Substitutions in a nanobody against GrlR

A glutamate stands out from the β-strands that form this site on GrlR, a type III secretion system negative regulator from an unclassified Bosea. Around it lie threonines, serines and other acidic residues, with a glutamine and an arginine farther across the sheet.

Target sequence: MSVQAGTYRASFMTPLGAGTGVIVIQEGKARGGDSAMMYVGTYEEDDSSISAILTVTRHSNTPGIQSVFGVDNITAQFRGQVNGSLIELRGSSPQAPGIEMRATLTRLAD

Starting nanobody sequence: QVQLVESGGGLVQAEGSLRLSCLVSGDIGSLYILGWYRQAPGKQREFVARIDSDGFTYYADSVRGRFTISKDNSKKTLYLQMGSLQPEDTAVYYCRLLLTDSYWGQGTQVTVSS

A model of the two together, with the target as the first chain:
């Protein structure tokens, strides 16, 4: 089952915190953000699996808002499973060793 | 700056084996995905296999058990070992690199004769 193109709500969590954002997925490209961070990257899929590389970069200096990776500019690798409009992912980066993110993407719109 | 150059294609008889190589030039960092795609005449380009920077591999159902993807970090080279080849495997095979953007090689022709 292929990844459906569209706009997704991203719900994500690490030991450092949790957050939500919006990400658009189309034609192997991913673009999105939240109130402080921008997400840019690519993904590749087969029927039930997805792999992705995303750069997460701070776009705003909002006091009190911290990256859930603990680093403002980070490139992370994600892998996971696709089930229709739901994508479940785990992510990590050598720039934040020992930190694993769990993320759920839920499709909101085309 | 980043370049991908495939090699190792050619003509091979059915049930034969072939090894494709993809030389990766340029600085791609420590997080990337490398893979192989193929395109037969009159068909859409299709996924064959991919390997993540930590070595985890994925295969299309049509090649699982017959093809093996691997990489040699010291030589900056991606490989595809193709075994039990059939005429349906005839295609141009492309190397692909995913960073925050994606890159393609020029392709190498594989022809499997019956």
């Amino acid at each position: 089952m292929s990844v459906q193109a569209g706009t997704y709500r991203a719900s994500f969590m690490t030991p450092l915190g949790a957050g939500t954002g919006v990400i658009v997925i189309q034609e192997g490209k991913a673009r999105g953000g939240d109130s402080a961070m921008m997400y840019v990257g690519t993904y590749e899929e087969d029927d039930s699996s997805i792999s992705a590389i995303l750069t997460v970069t701070r776009h705003s200096n909002t006091p009190g808002i911290q990256s859930v990776f603990g680093v403002d500019n980070i490139t992370a690798q994600f892998r996971g499973q696709v089930n229709g409009s739901l994508i479940e992912l785990r992510g990590s980066s050598p720039q934040a060793p020992g930190i694993e993110m769990r993320a759920t993407l839920t499709r909101l719109a085309d | 700056q980043v370049q991908l150059v495939e090699s190792g294609g050619g003509l091979v008889q059915a049930e034969g084996s072939l090894r494709l190589s993809c030389l990766v030039s340029g600085d791609i960092g420590s997080l990337y995905i490398l893979g192989w795609y193929r395109q037969a005449p009159g068909k859409q380009r299709e996924f064959v296999a991919r390997i993540d920077s930590d070595g985890f591999t994925y295969y299309a159902d049509s090649v699982r058990g017959r093809f093996t993807i691997s990489k040699d970090n010291s030589k900056k080279t991606l490989y595809l070992q193709m075994g039990s080849l059939q005429p349906e495997d005839t295609a141009v095979y492309y190397c692909r690199l995913l960073l925050t953007d994606s890159y393609w090689g020029q392709g190498t022709q594989v022809t499997v004769s019956s």

All structures and effects here come from computational prediction rather than measurement. Residues are numbered sequentially along each chain, without an antibody numbering scheme.

That glutamate, target E44, initially meets binder Y37, F47, R50 and L98. The binder's CDR1 lies over target S51 to I53 and T75 to Q77, CDR2 reaches Q77 and R79, and CDR3 runs beside T42 to E44. Each variant is made from the template, meaning the best design so far, and compared with it.

1. What does L31M in CDR1 do? It is predicted to be harmful. Binder L31 rests against target T75, A76, Q77 and P94, whereas the methionine variant cannot be placed reliably, leaving its contacts unknown. A branched leucine may fit this patch better than a longer, more flexible chain. The template keeps L31.

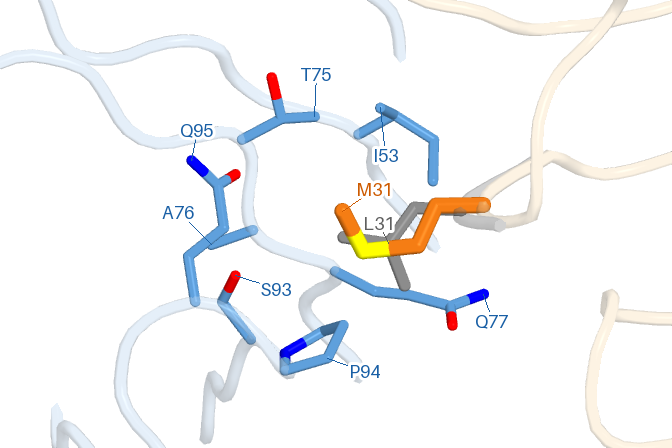
Binder L31M is shown near target T75, A76, Q77 and P94, with the old side chain gray, the new one orange and target residues blue. Only one of the repeated predictions is pictured each time, with dashes for its possible hydrogen bonds; the text follows the consensus of the predictions, so the two can differ.

2. How does the complex respond to Y58W in CDR2? Computed binding goes up. The tyrosine lies against target S49, while the tryptophan lies against target R79, and binder D54 gains a hydrogen bond to target Q77. A broad indole ring is a good partner for arginine's flat, charged end, which may explain the gain. W58 enters the template.

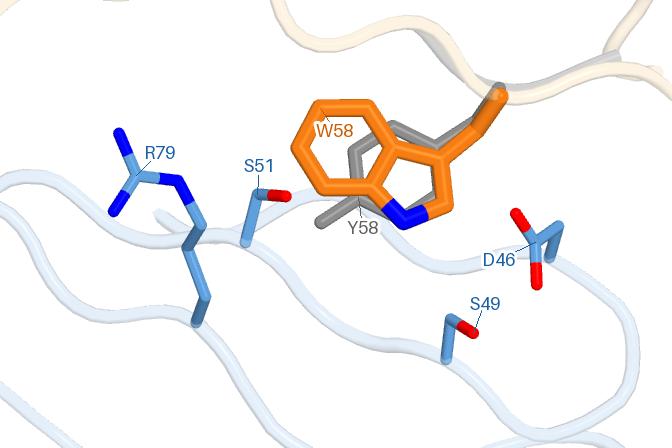
Binder Y58W is shown with target D46, S49, S51 and R79.

3. What follows from D52G in CDR2? The substitution is predicted to destabilize the complex greatly. Binder D52 forms a salt bridge with target R79, which glycine cannot do. The variant has no dependable modelled arrangement, so the lost charge pair is only a likely cause, perhaps compounded by a looser loop. D52 stays.

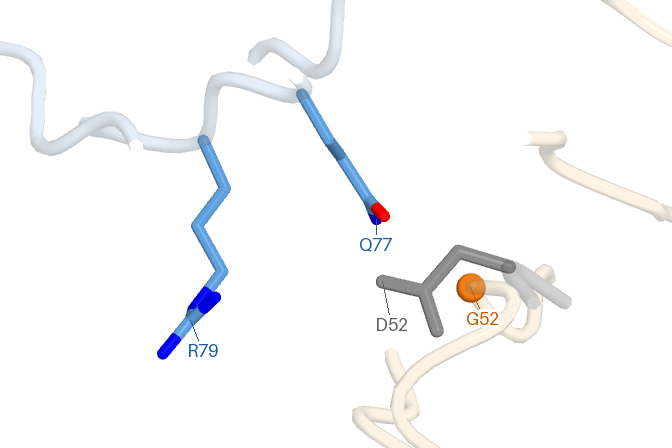
Binder D52G appears beside target Q77 and R79.

4. What happens when W58Y, L99D and D101G are made together? Computed binding goes down sharply. In the template, W58 leans on target R79, the backbone of L99 hydrogen-bonds to target T42, and D101 grazes target K29 and T42. The variant's position is too uncertain to supply new contacts. Undoing the substitution of variant 2 plausibly contributes, but the effects cannot be separated, and the template stands.

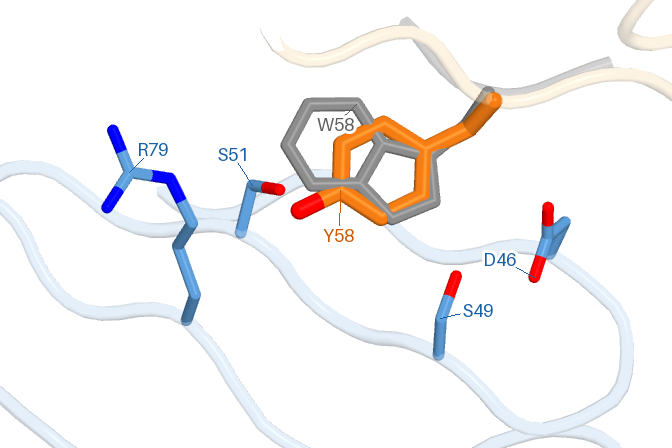
Binder W58Y is drawn with target D46, S49, S51 and R79.

5. How does T100V in CDR3 fare? It is predicted to be harmless, with no clear benefit. Binder T100 only skims target V40, G41, T42, I53 and T55, while valine settles against V40 and T55. Exchanging a hydroxyl for a methyl seems to suit these neighbors, yet the closer contact brings no evident advantage. The template retains threonine.

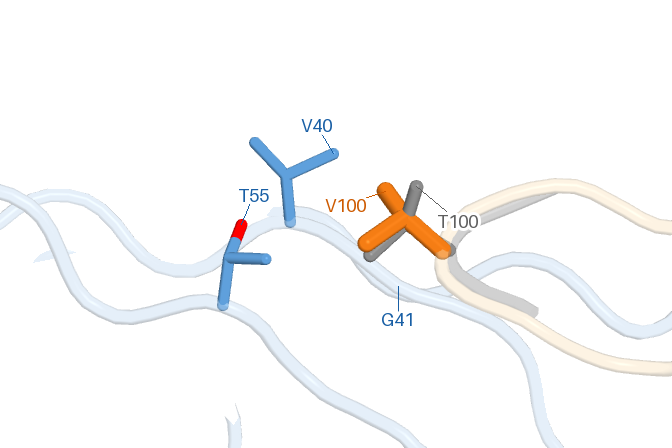
Binder T100V is shown near target V40, G41 and T55.

6. What is the effect of L98N in CDR3? It is predicted to stabilize the complex greatly. Leucine lies along target T42, Y43 and E44. Asparagine stays against T42 and E44 while adding hydrogen bonds to T42 and the backbone of Y43, and binder R96 comes into contact with E44. The amide probably satisfies polar groups on this strand that leucine can only cover. N98 is carried forward.

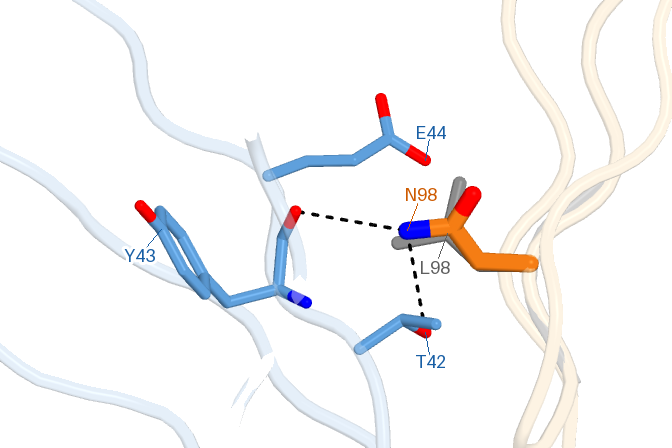
Binder L98N appears alongside target T42, Y43 and E44.

7. What does the neighboring substitution L99T bring? It is predicted to be helpful. Both residues hydrogen-bond to target T42 through their backbone. Elsewhere, binder I33 trades contact with target A52 for E44, binder R96 eases away from E44, and binder N98 loses its bond to the target Y43 backbone. These shifts do not explain the gain, although threonine's preference for extended strands might. T99 joins the template.

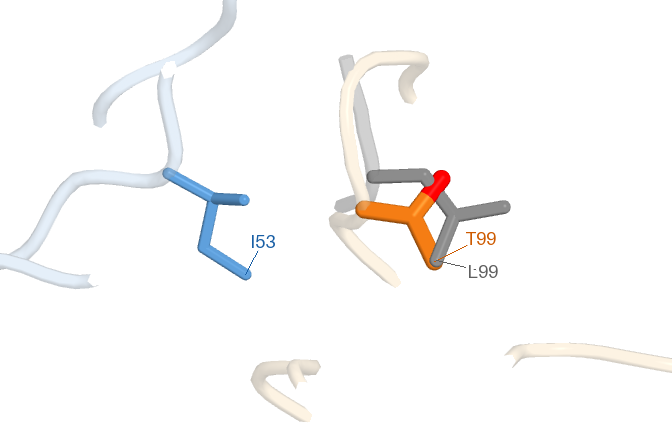
Binder L99T is drawn with target I53.

8. What comes of combining F56V, T100V and S102M? Computed binding goes up. Binder S102 scarcely reaches target T42, but methionine extends across G28, K29 and T42. V56 gives up most of the phenylalanine's contact with target R79, and position 100 remains against target T55. Binder R96 gains contact with target E44 and a hydrogen bond to the Y43 backbone, while binder N98 loses a hydrogen bond to E44. Methionine's reach is a plausible source of the gain, but no variant isolates it. All three substitutions pass into the template.

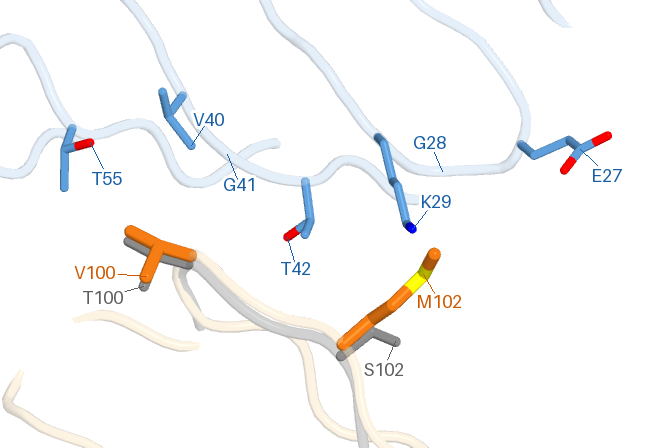
Binder T100V and S102M are shown with target G28, K29, V40, T42 and T55.

9. How does a variant with D54W, W58N and V100Q compare? The set is predicted to be very harmful. In the template, D54 hydrogen-bonds to target Q77 and forms a salt bridge with R79, W58 also meets R79, and V100 touches target T55. No trustworthy placement emerges for the variant. Removing both an acid and an aromatic ring from around R79 could be costly, though V100Q may share the blame. None is kept.

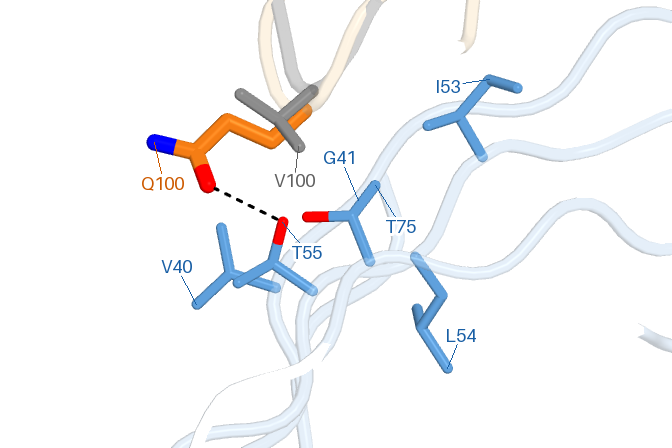
Binder V100Q appears among target V40, G41, I53, T55 and T75.

10. What results from V56Q, R96N and M102Y together? They are predicted to destabilize the complex severely. Binder R96 forms a salt bridge with target E44 and a hydrogen bond to the Y43 backbone, whereas the short, neutral asparagine hardly reaches E44. Q56 remains marginal to target R79, and Y102 covers the same target residues as methionine. Binder Y37 and N98 gain interactions with E44, evidently without compensating. Losing arginine is the likeliest cause, though it is not isolated here. The template is unchanged.

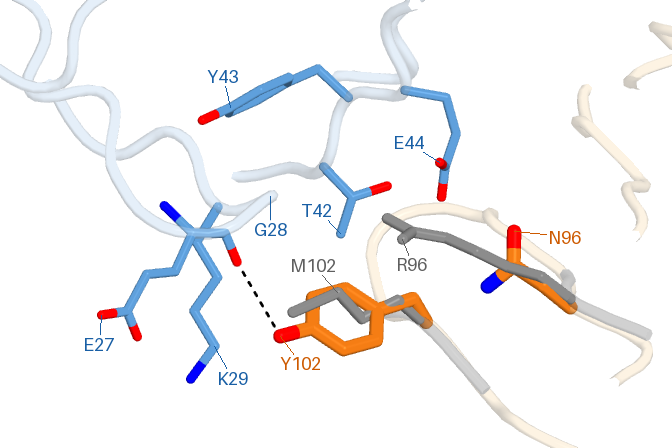
Binder M102Y and R96N are drawn with target G28, K29, T42, Y43 and E44.

11. Where does D52S leave the design? Computed binding goes down. The aspartate's salt bridge to target R79 gives way to a glancing contact from serine. Binder D54 also loses its hydrogen bond to target Q77, and binder R96 and N98 sit less closely against target E44. Together with variant 3, this suggests that the position needs a negative charge, which a small polar group cannot replace. The template keeps D52.

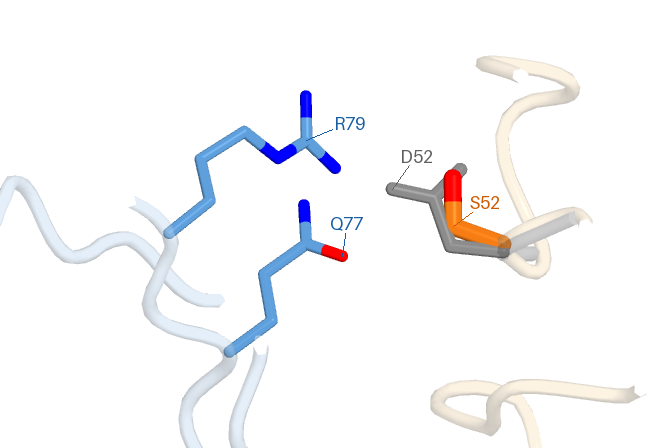
Binder D52S is shown beside target Q77 and R79.

12. What does R96Y do on its own? It is predicted to be strongly harmful. Tyrosine touches target E44 and hydrogen-bonds to it, but the salt bridge and the bond to the target Y43 backbone disappear. Binder Y37 loses its hydrogen bond to E44 as N98 gains one, and binder I33 shifts from target S51 and A52 to E44. A neutral hydrogen bond appears to be a poor replacement for arginine's charge and reach, consistent with variant 10. R96 remains.

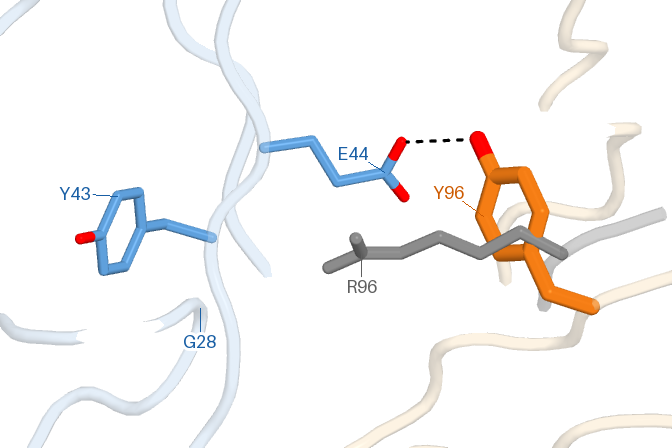
Binder R96Y appears with target G28, Y43 and E44.

13. How does N98L play out in the present template? It is predicted to destabilize the complex. Here asparagine hydrogen-bonds to target T42 and, once again, to the Y43 backbone. Leucine touches that strand but can make neither bond. Binder R96 also loses its bond to Y43, and binder M102 withdraws from target K29 and T42. The result agrees with variant 6 and suggests that N98 helps seat its CDR3 neighbors. Asparagine is retained.

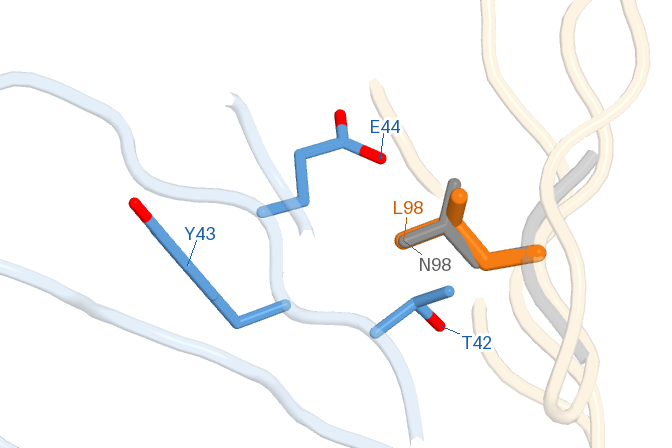
Binder N98L is drawn alongside target T42, Y43 and E44.

14. What is the combined effect of L31F, Y32K and D101H? Computed binding goes down steeply. Compared with leucine, F31 loses target A76 and adds I53 and S93, while positions 32 and 101 stay at the fringe of the interface. Binder D52, S53 and V100 gain contacts, but R96 loses its bond to the target Y43 backbone, and both R96 and N98 loosen against target E44. The bulkier ring may shift the binder, although the other substitutions could also be responsible. The template stays as it is.

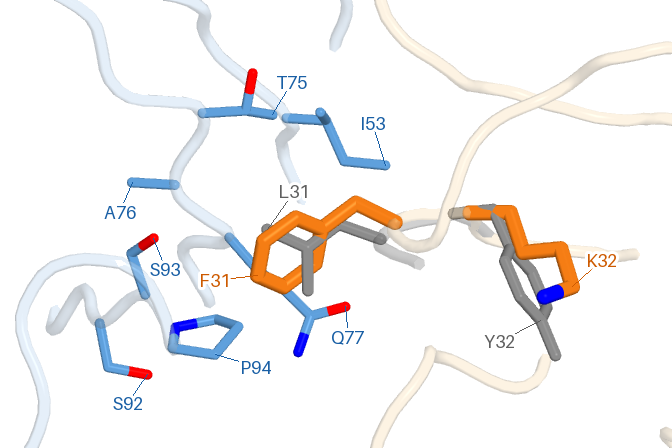
Binder L31F and Y32K are shown with target I53, T75, A76, Q77, S93 and P94.

15. How do L31S, D54S and R96L act together? The combination is predicted to be highly harmful. S31 only brushes the patch that leucine covers. S54 keeps the hydrogen bond to target Q77 but lacks the salt bridge to R79. L96 touches target E44 without pairing with its charge or bonding to the Y43 backbone. Any of these losses could matter, and a new hydrogen bond from binder S53 to Q77 does not appear to offset them. None is adopted.

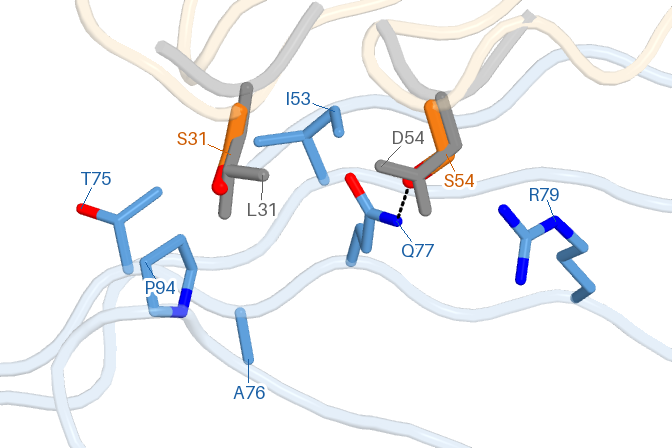
Binder L31S and D54S appear with target I53, T75, A76, Q77, R79 and P94.

16. What happens with Y32F in CDR1? Computed binding is about the same. Either ring makes only faint contact with target I53, so the hydroxyl seems to contribute little. Binder S53 gains a hydrogen bond to target Q77 without a clear effect. The template keeps Y32.

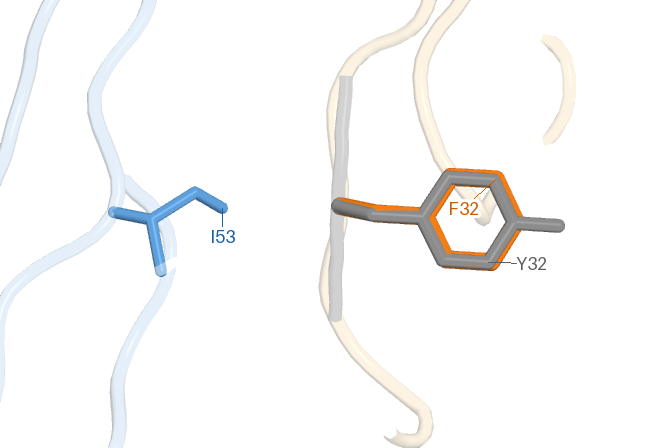
Binder Y32F is drawn near target I53.

The best design overall is variant 8, which carries F56V, Y58W, L98N, L99T, T100V and S102M. Its computed binding is far better than that of the starting nanobody, and its interface is predicted with confidence.

Final nanobody sequence: QVQLVESGGGLVQAEGSLRLSCLVSGDIGSLYILGWYRQAPGKQREFVARIDSDGVTWYADSVRGRFTISKDNSKKTLYLQMGSLQPEDTAVYYCRLNTVDMYWGQGTQVTVSS

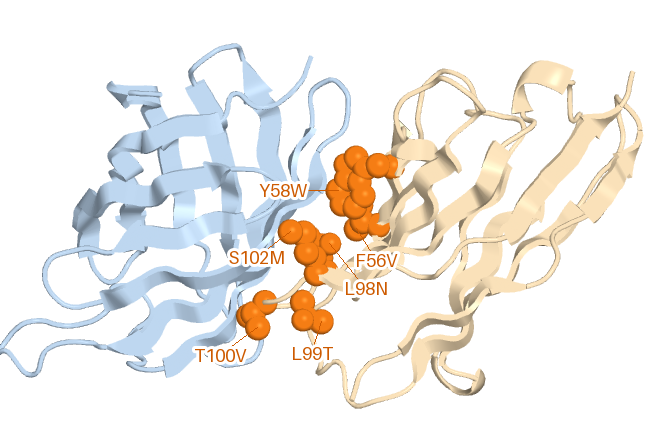
The whole final complex is shown with the target pale blue, the binder pale orange and the side chains that differ from the start as orange spheres.

The predictions favor a binder that complements both target E44 and target R79. Along the T42 to E44 strand, they favor arginine at binder position 96 for a salt bridge and asparagine at 98 for hydrogen bonds. Threonine is preferred to leucine at 99, although the bond there comes from the backbone. Around R79, they favor aspartate at binder position 52 and tryptophan at 58. Binder D54 also pairs with R79, but is replaced only alongside other substitutions.

Nonpolar side chains flank these polar contacts. Leucine is the preferred residue among those tried at binder position 31, against target T75 to Q77 and P94, while binder V56, V100 and M102 are supported only as a group. Binder I33, Y37, F47 and R50 also contribute contacts, but their preferences are untested. The predictions argue against removing the charge at 52 or 96, placing leucine at 98 or putting methionine at 31. They also caution against assuming that an added contact is a gain, especially when a charge pair or a hydrogen bond to the target strand is given up for it.